An arginine on a target helix marks the binding site, holding a pair of acidic binder side chains beside a long, largely hydrophobic surface. The target is a YbaB/EbfC family nucleoid-associated protein from the Mycobacterium simiae complex, and its partner is a helical minibinder of 87 residues.

Target sequence: MSNDAASQDFSHVLSLVQEQMRDLSVMQQRRAALTATATAADGTVEITVDAQRMVTKTVIDESYLDEFELADLGGYITSAAQDAAREIERQSAGLLTSLTQRRQEISSFSGLVPDSPDFADLLSSLTAMAPPIRSDDGGDEGLDDQSAYPIVRR

Starting binder: SIKKAKKIIKFLKKLIKKGKKRRKKLIKEAKEAAEKGWIQAVEDLIIKIFAAELEILVLKILLKFAKKRLKELEEEEEEEEGGEEEN

The two are predicted to dock like this:
């Protein structure tokens, strides 16, 4: 009885771990395939970015000039690109939020819990690092900073 | 055999120690990346940390099973000899 029960428990935990390993691989593939699109100027400016937050598509509708000025176009492009990049960061972090629940499921089934809270703290930090609705604090716009080119960490 | 089981147990304990050390290093790297705002690096490291935890879990289960099997083998040897002198 106990040997058979222990063997079935081991087999079930191993199967769960194999499933989680496969799910991590799928999660990485989904993160790498993420895209996001954002708009500005009432939808007349549309920017798409990839998983590395590189701009892959820019669409400016011909009706832009009906209500908006060419002098403002660069600002709208920048705003849409930043919004799309933040959406990528939000979606990418969102794919990882399930890891807390998955870790708890393994712990409750196995009784073998890592005793460090550091993993949960890192996930919470990641969720907090996901940008809020775009901030308009112009104090960080530095004229000739590294921000003049691709959107990267500053 | 008893000797083989003891050797496997020692090896598994060594692997678990290595896995825990690697996990600790990954956590340190992830905390450093988080302080620098390197979101993608934090995400990659979080995934690696979880994978390391899964690997450690498998090793701990194998160790538990190996310890149980060793105990069974030692009990079988005692029953065959009518009382193990070395225990």
């Amino acid at each position: 009885m106990s040997n058979d029960a222990a063997s079935q428990d081991f087999s079930h935990v191993l199967s769960l771990v194999q499933e989680q390993m496969r799910d991590l691989s799928v999660m990485q593939q989904r993160r790498a395939a993420l895209t996001a699109t954002a708009t500005a100027a009432d939808g007349t400016v549309e920017i798409t970015v990839d998983a590395q937050r590189m701009v892959t598509k820019t669409v400016i509708d011909e009706s832009y000039l009906d209500e908006f000025e060419l002098a403002d176009l660069g600002g709208y492009i920048t705003s849409a690109a930043q919004d799309a990049a933040r959406e990528i960061e939000r979606q990418s972090a969102g794919l990882l939020t399930s890891l807390t629940q998955r870790r708890q499921e393994i712990s409750s089934f196995s009784g073998l819990v890592p005793d460090s809270p550091d993993f949960a703290d890192l996930l919470s930090s990641l969720t907090a690092m996901a940008p809020p609705i775009r901030s308009d604090d112009g104090g960080d716009e530095g004229l000739d900073d590294q921000s003049a080119y691709p959107i990267v960490r500053r | 055999s008893i000797k083989k089981a003891k050797k496997i147990i020692k090896f598994l304990k060594k692997l678990i120690k290595k896995g825990k050390k690697r996990r600790k290093k990954l956590i340190k790297e992830a905390k450093e990346a988080a302080e620098k705002g390197w979101i993608q690096a934090v995400e990659d490291l979080i995934i690696k940390i979880f994978a390391a935890e899964l690997e450690i879990l498998v090793l701990k289960i194998l160790l538990k099973f190996a310890k149980k099997r060793l105990k069974e083998l030692e009990e079988e040897e005692e029953e065959e000899e009518g009382g193990e002198e070395e225990n």

That arginine, Arg31, pairs with Glu43 and Asp44 on the binder's second helix, which supplies most of the interface. The binder's first helix meets target Ser116, Asp118 and Leu122. Every structure and change in binding described here is computed, not measured. Each trial modifies the template, the best design so far, which is initially the starting binder.

## Trial 1: Positions 51, 54 and 55

Ala51Thr, Leu54Phe and Glu55Pro alter the second helix. Leu54 rests against target Val17, Gln20 and Met21, while Ala51 and Glu55 only graze the target. The modeled complex suggests that these replacements loosen binding. Phe54 adds target Leu24, but binder Glu43 and Ile47 lose their packing against Arg31. Aromatic bulk or a helix-straining proline may be responsible.

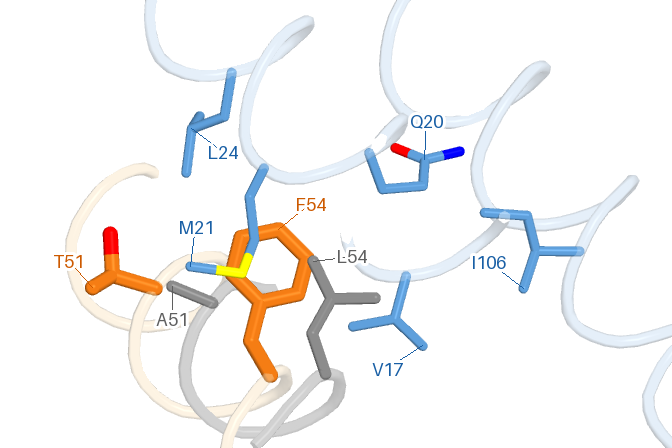
Leu54Phe and Ala51Thr near target Val17, Gln20, Met21 and Leu24, with old side chains gray, new ones orange and target residues blue. Only one of the repeated predictions is pictured each time, with dashes for its possible hydrogen bonds; only those that persist from model to model count as bonds in the text.

## Trial 2: Positions 50, 51 and 61

Phe50Leu, Ala51Leu and Ile61Glu come together. Phe50 sits among target Leu24, Leu99, Arg103 and Phe119, and Ile61 against target Phe10, Val13 and Leu112. Introducing them sharply lowers predicted affinity. Contact with Leu24 passes from position 50 to 51, Glu61 retains only Val13, and the first helix loses packing. A less filled pocket and a charge amid nonpolar residues are plausible causes.

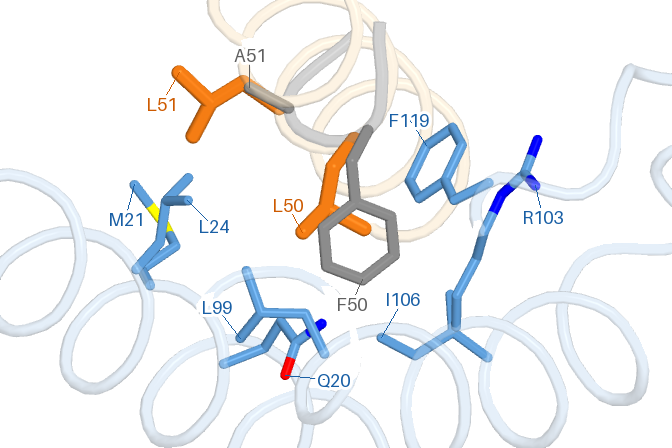
Phe50Leu and Ala51Leu near target Leu24, Leu99, Arg103 and Phe119.

## Trial 3: Positions 50, 62 and 72

Phe50Tyr, in the same pocket, joins Leu62Phe and Glu72Gln. Leu62 contacts target Phe10, and Glu72 hydrogen-bonds to target Asn3. In prediction, the set seems roughly neutral. Tyr50 keeps the pocket contacts and hydrogen-bonds to target Gln20, Gln72 keeps its bond, and Phe62 leaves Phe10. Gain and loss may cancel, and the template stays.

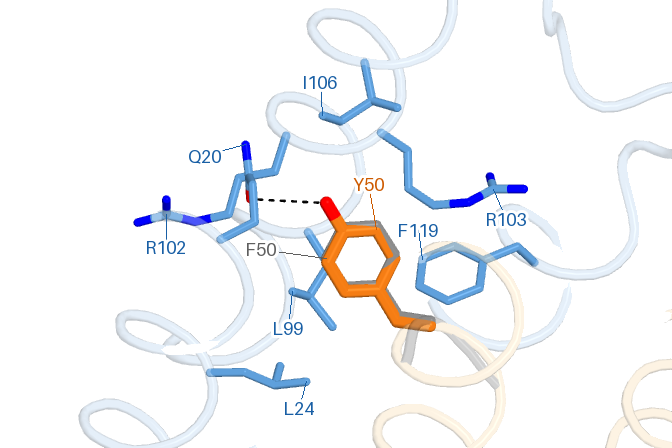
Phe50Tyr near target Gln20, Leu24, Arg103 and Phe119.

## Trial 4: Positions 50 and 68

Phe50Ser replaces the ring in the pocket, and Lys68Ser a side chain that brushes target Ser2 and Ala6. The computed consequence is a loss of binding. Ser50 scarcely reaches the pocket walls, and Ser68 has no lasting contact. The vacated hydrophobic space is the likelier cause.

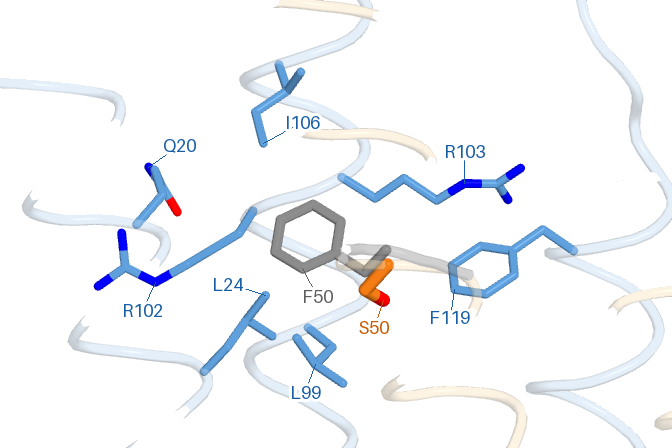
Phe50Ser near target Leu24, Leu99 and Phe119.

## Trial 5: Positions 27 and 50

Ile27Lys, at a first-helix residue lying against target Asp118, accompanies Phe50Lys in the pocket. Under this variant, interaction is expected to be disfavored. Lys27 takes over binder Lys31's salt bridge to Asp118, while Lys50 loses target Leu99 and Arg103. A positive charge probably suits this oily, arginine-flanked pocket poorly.

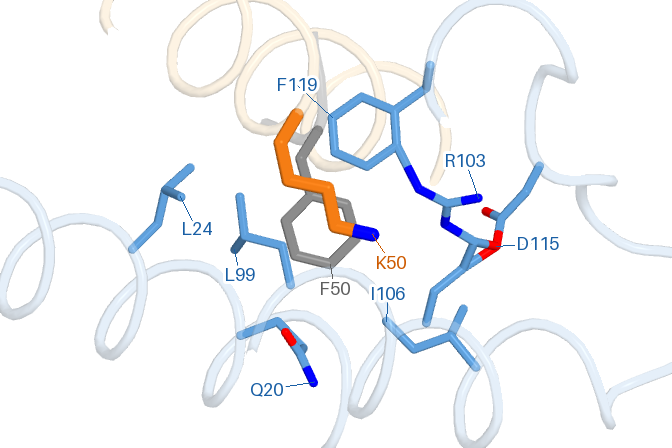
Phe50Lys near target Leu24, Arg103 and Phe119.

## Trial 6: Positions 49, 58 and 71

Ile49Val, Val58Ala and Lys71Ala all shorten side chains. Ile49 contacts target Phe119, Val58 meets target Leu14 and Val17, and Lys71 has no regular partner. Predicted binding is about preserved. Val49 keeps Phe119 and Ala58 barely reaches its neighbors, but new packing by binder Ile27, Val42 and Phe65 may compensate. The replacements are not retained.

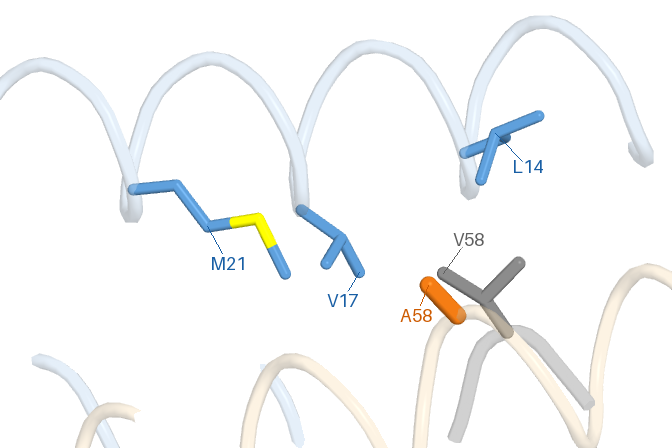
Val58Ala near target Leu14, Val17 and Met21.

## Trial 7: Positions 34 and 54

Ala34Leu enlarges a first-helix residue that grazes target Met129, and Leu54Asn changes the partner of target Val17, Gln20 and Met21. The model suggests looser binding than the template's. Leu34 settles against target Ser125 and Met129, but Asn54 loses Val17, and binder Glu43 loses some packing. A polar amide may cover this patch less well than leucine.

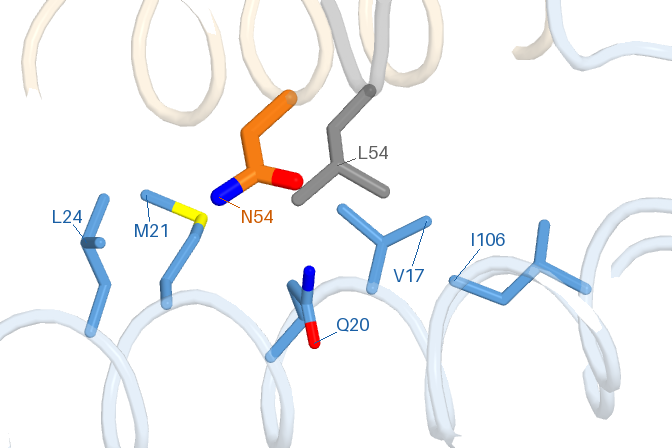
Leu54Asn near target Val17, Gln20 and Met21.

## Trial 8: Positions 38 and 68

Trp38Gln changes a loop residue lightly touching target Met129, and Lys68Gln one near target Ser2 and Ala6. Introducing both leaves predicted affinity about level, and neither is kept. The glutamines also make only glancing contacts, suggesting peripheral positions.

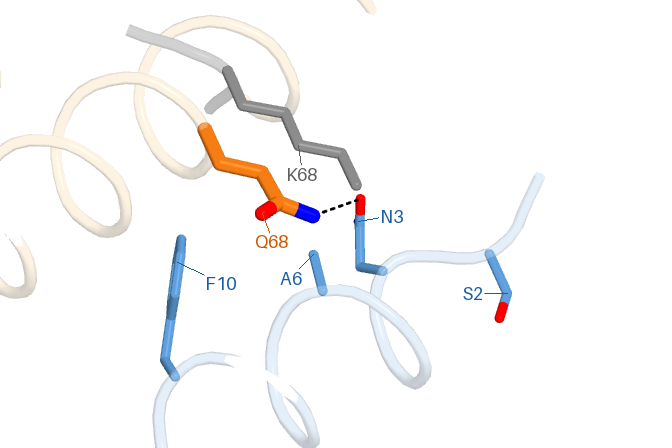
Lys68Gln near target Asn3, Ala6 and Phe10.

## Trial 9: Positions 27, 43 and 53

Ile27Trp, beside target Asp118, is combined with Glu43Asp and Glu53Ile. Besides pairing with Arg31, Glu43 hydrogen-bonds to target Ser92 and the Ala93 backbone, while Glu53 forms a salt bridge with target Arg103. The set appears to hurt predicted binding severely. The binder cannot be placed reliably, so contacts offer no explanation. Aspartate might be too short for the glutamate's network, or tryptophan too bulky.

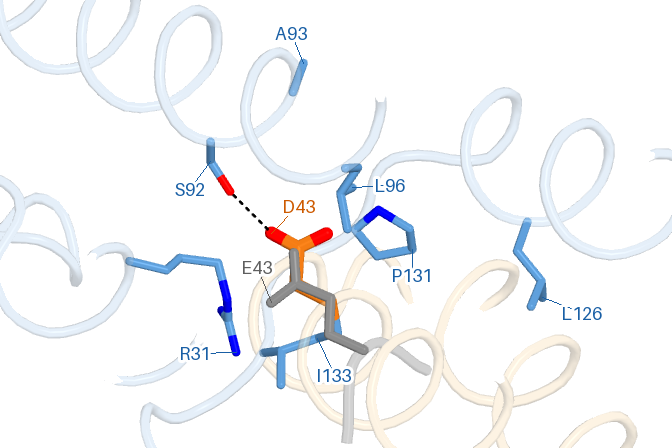
Glu43Asp near target Arg31, Ser92, Ala93 and Leu96.

## Trial 10: Positions 46, 50 and 54

Ile46Lys accompanies Phe50Tyr in the pocket and Leu54Ile beside target Val17. Ile46 nestles among target Phe119, Leu122, Leu123 and Leu126. The computed result is a large loss of binding, with no dependable bound arrangement. Burying lysine in that hydrophobic cluster is the main suspect, though it is not tested alone.

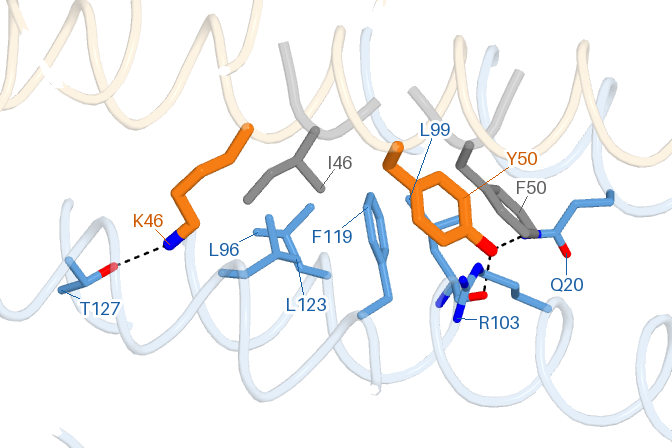
Phe50Tyr and Ile46Lys near target Leu99, Arg103, Phe119 and Leu123.

## Trial 11: Positions 47, 54 and 58

Ile47Val, Leu54Ile and Val58Pro run along one helical face. Ile47 contacts target Gln28, Arg31 and Leu96, while the other two share target Val17. Interaction is expected to be largely unaffected, so the template stands. Val47 meets target Leu24 and Gln28, Ile54 loses Val17, and Pro58 touches target Phe10, Leu14 and Val17. Keeping the face nonpolar may permit this rearrangement.

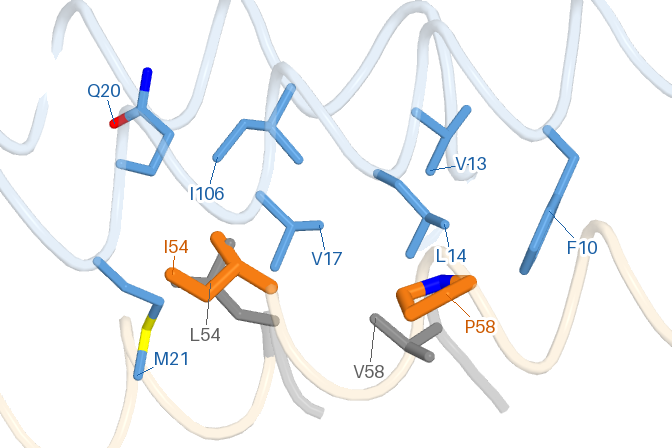
Leu54Ile and Val58Pro near target Phe10, Leu14, Val17 and Met21.

## Trial 12: Positions 53 and 61

Glu53Met replaces the salt-bridge partner of target Arg103, and Ile61Ala the residue against target Phe10, Val13 and Leu112. Predicted binding is improved, and both enter the template. Met53 lies against target Arg103 and Pro114, Ala61 retains Phe10 and Val13, and binder Ile27 and Val42 gain packing. A flexible nonpolar chain may suit the proline and the arginine's hydrocarbon stem, although either replacement could supply the gain.

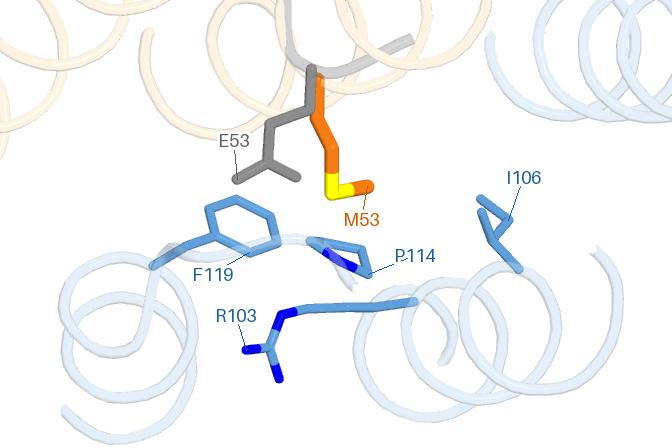
Glu53Met near target Arg103, Ile106 and Pro114.

## Trial 13: Positions 30, 49 and 54

Ala30Gly, Ile49Thr and Leu54Ile alter residues facing target Leu122, Phe119 and Val17, respectively. The modeled complex indicates much looser binding than the new template's. Thr49 and Ile54 keep their partners, but Gly30 nearly loses Leu122, and binder Lys31 loses its salt bridge. Glycine may destabilize the first helix, and threonine brings polarity to a hydrophobic contact.

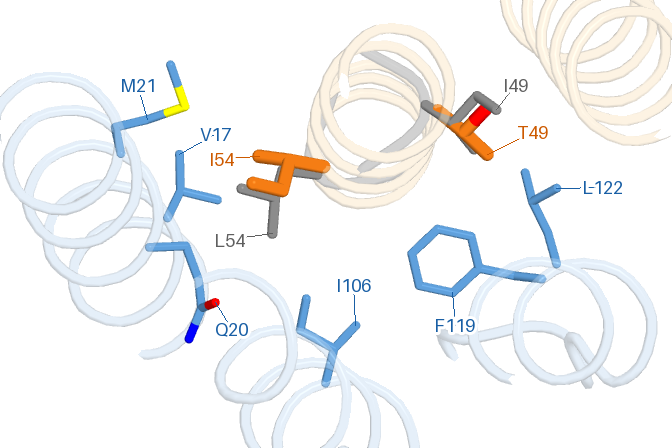
Leu54Ile and Ile49Thr near target Val17, Met21 and Phe119.

## Trial 14: Positions 31, 72 and 76

Lys31Tyr replaces the salt-bridge partner of target Asp118, alongside Glu72Gln and Glu76Thr. Glu72 now only skims the target's N-terminus, and Glu76 has no stable contact. Introducing these roughly maintains predicted affinity, and none is retained. Tyr31 hydrogen-bonds to the Asp118 backbone and leans on target Leu122, perhaps offsetting the lost charge pair.

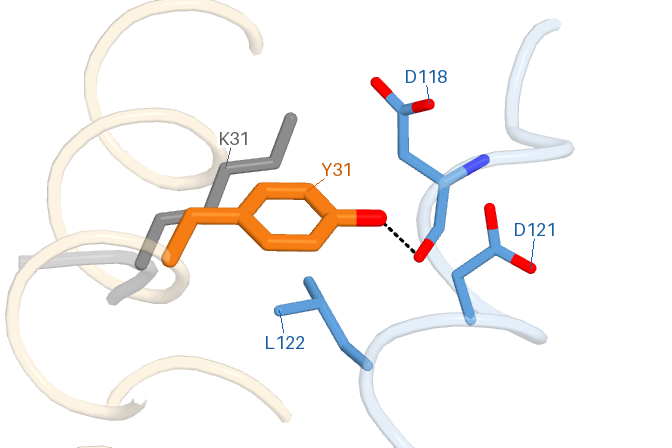
Lys31Tyr near target Asp118, Asp121 and Leu122.

## Trial 15: Positions 50, 57 and 60

Phe50Tyr, in the pocket, joins Leu57Thr and Lys60Arg. Leu57 contacts target Val13, Val17 and Leu112, while Lys60 grazes target Leu112 and Val113. The set appears to help predicted binding and becomes the template. Tyr50 hydrogen-bonds to target Gln20 and the Arg103 backbone, Thr57 keeps only Leu112, and Arg60 hydrogen-bonds to that leucine's backbone. These bonds may explain the gain, but tyrosine also belongs to trial 3's neutral set and cannot take sole credit.

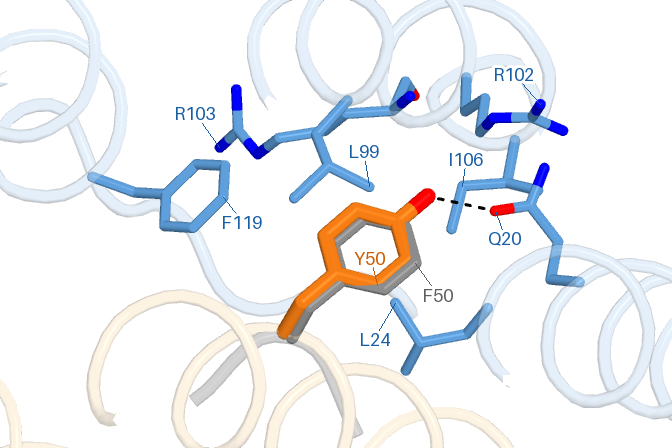
Phe50Tyr amid target Gln20, Leu24, Leu99, Arg103 and Phe119.

## The resulting design

The best design carries Phe50Tyr, Glu53Met, Leu57Thr, Lys60Arg and Ile61Ala. It is predicted to bind far better than the starting binder, with a confidently modeled interface.

Final binder: SIKKAKKIIKFLKKLIKKGKKRRKKLIKEAKEAAEKGWIQAVEDLIIKIYAAMLEITVLRALLKFAKKRLKELEEEEEEEEGGEEEN

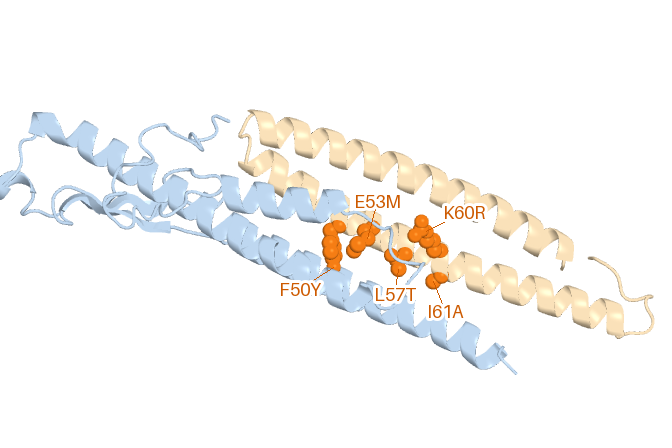
The final complex, with the target pale blue, the binder pale orange and side chains that differ from the start as orange spheres.

The predictions favor a binder with a hydrophobic helical face: Ile46 and Ile49 around target Phe119, an aromatic ring at 50, and an aliphatic residue at 54. The best design also keeps Glu43 and Asp44 against target Arg31, and Ala30 against target Leu122. Along the target loop from Leu112 to Pro114, the favored combinations are methionine at 53 with alanine at 61, and threonine at 57 and arginine at 60 with tyrosine in the pocket. Binder positions 31, 38, 58 and 72 appear more tolerant.

The predictions disfavor sets that put a nonaromatic residue at 50, charge at 46 or 61, aspartate at 43, asparagine or phenylalanine at 54, or glycine at 30 with threonine at 49. Because every trial combines replacements, these preferences for single positions remain inferences.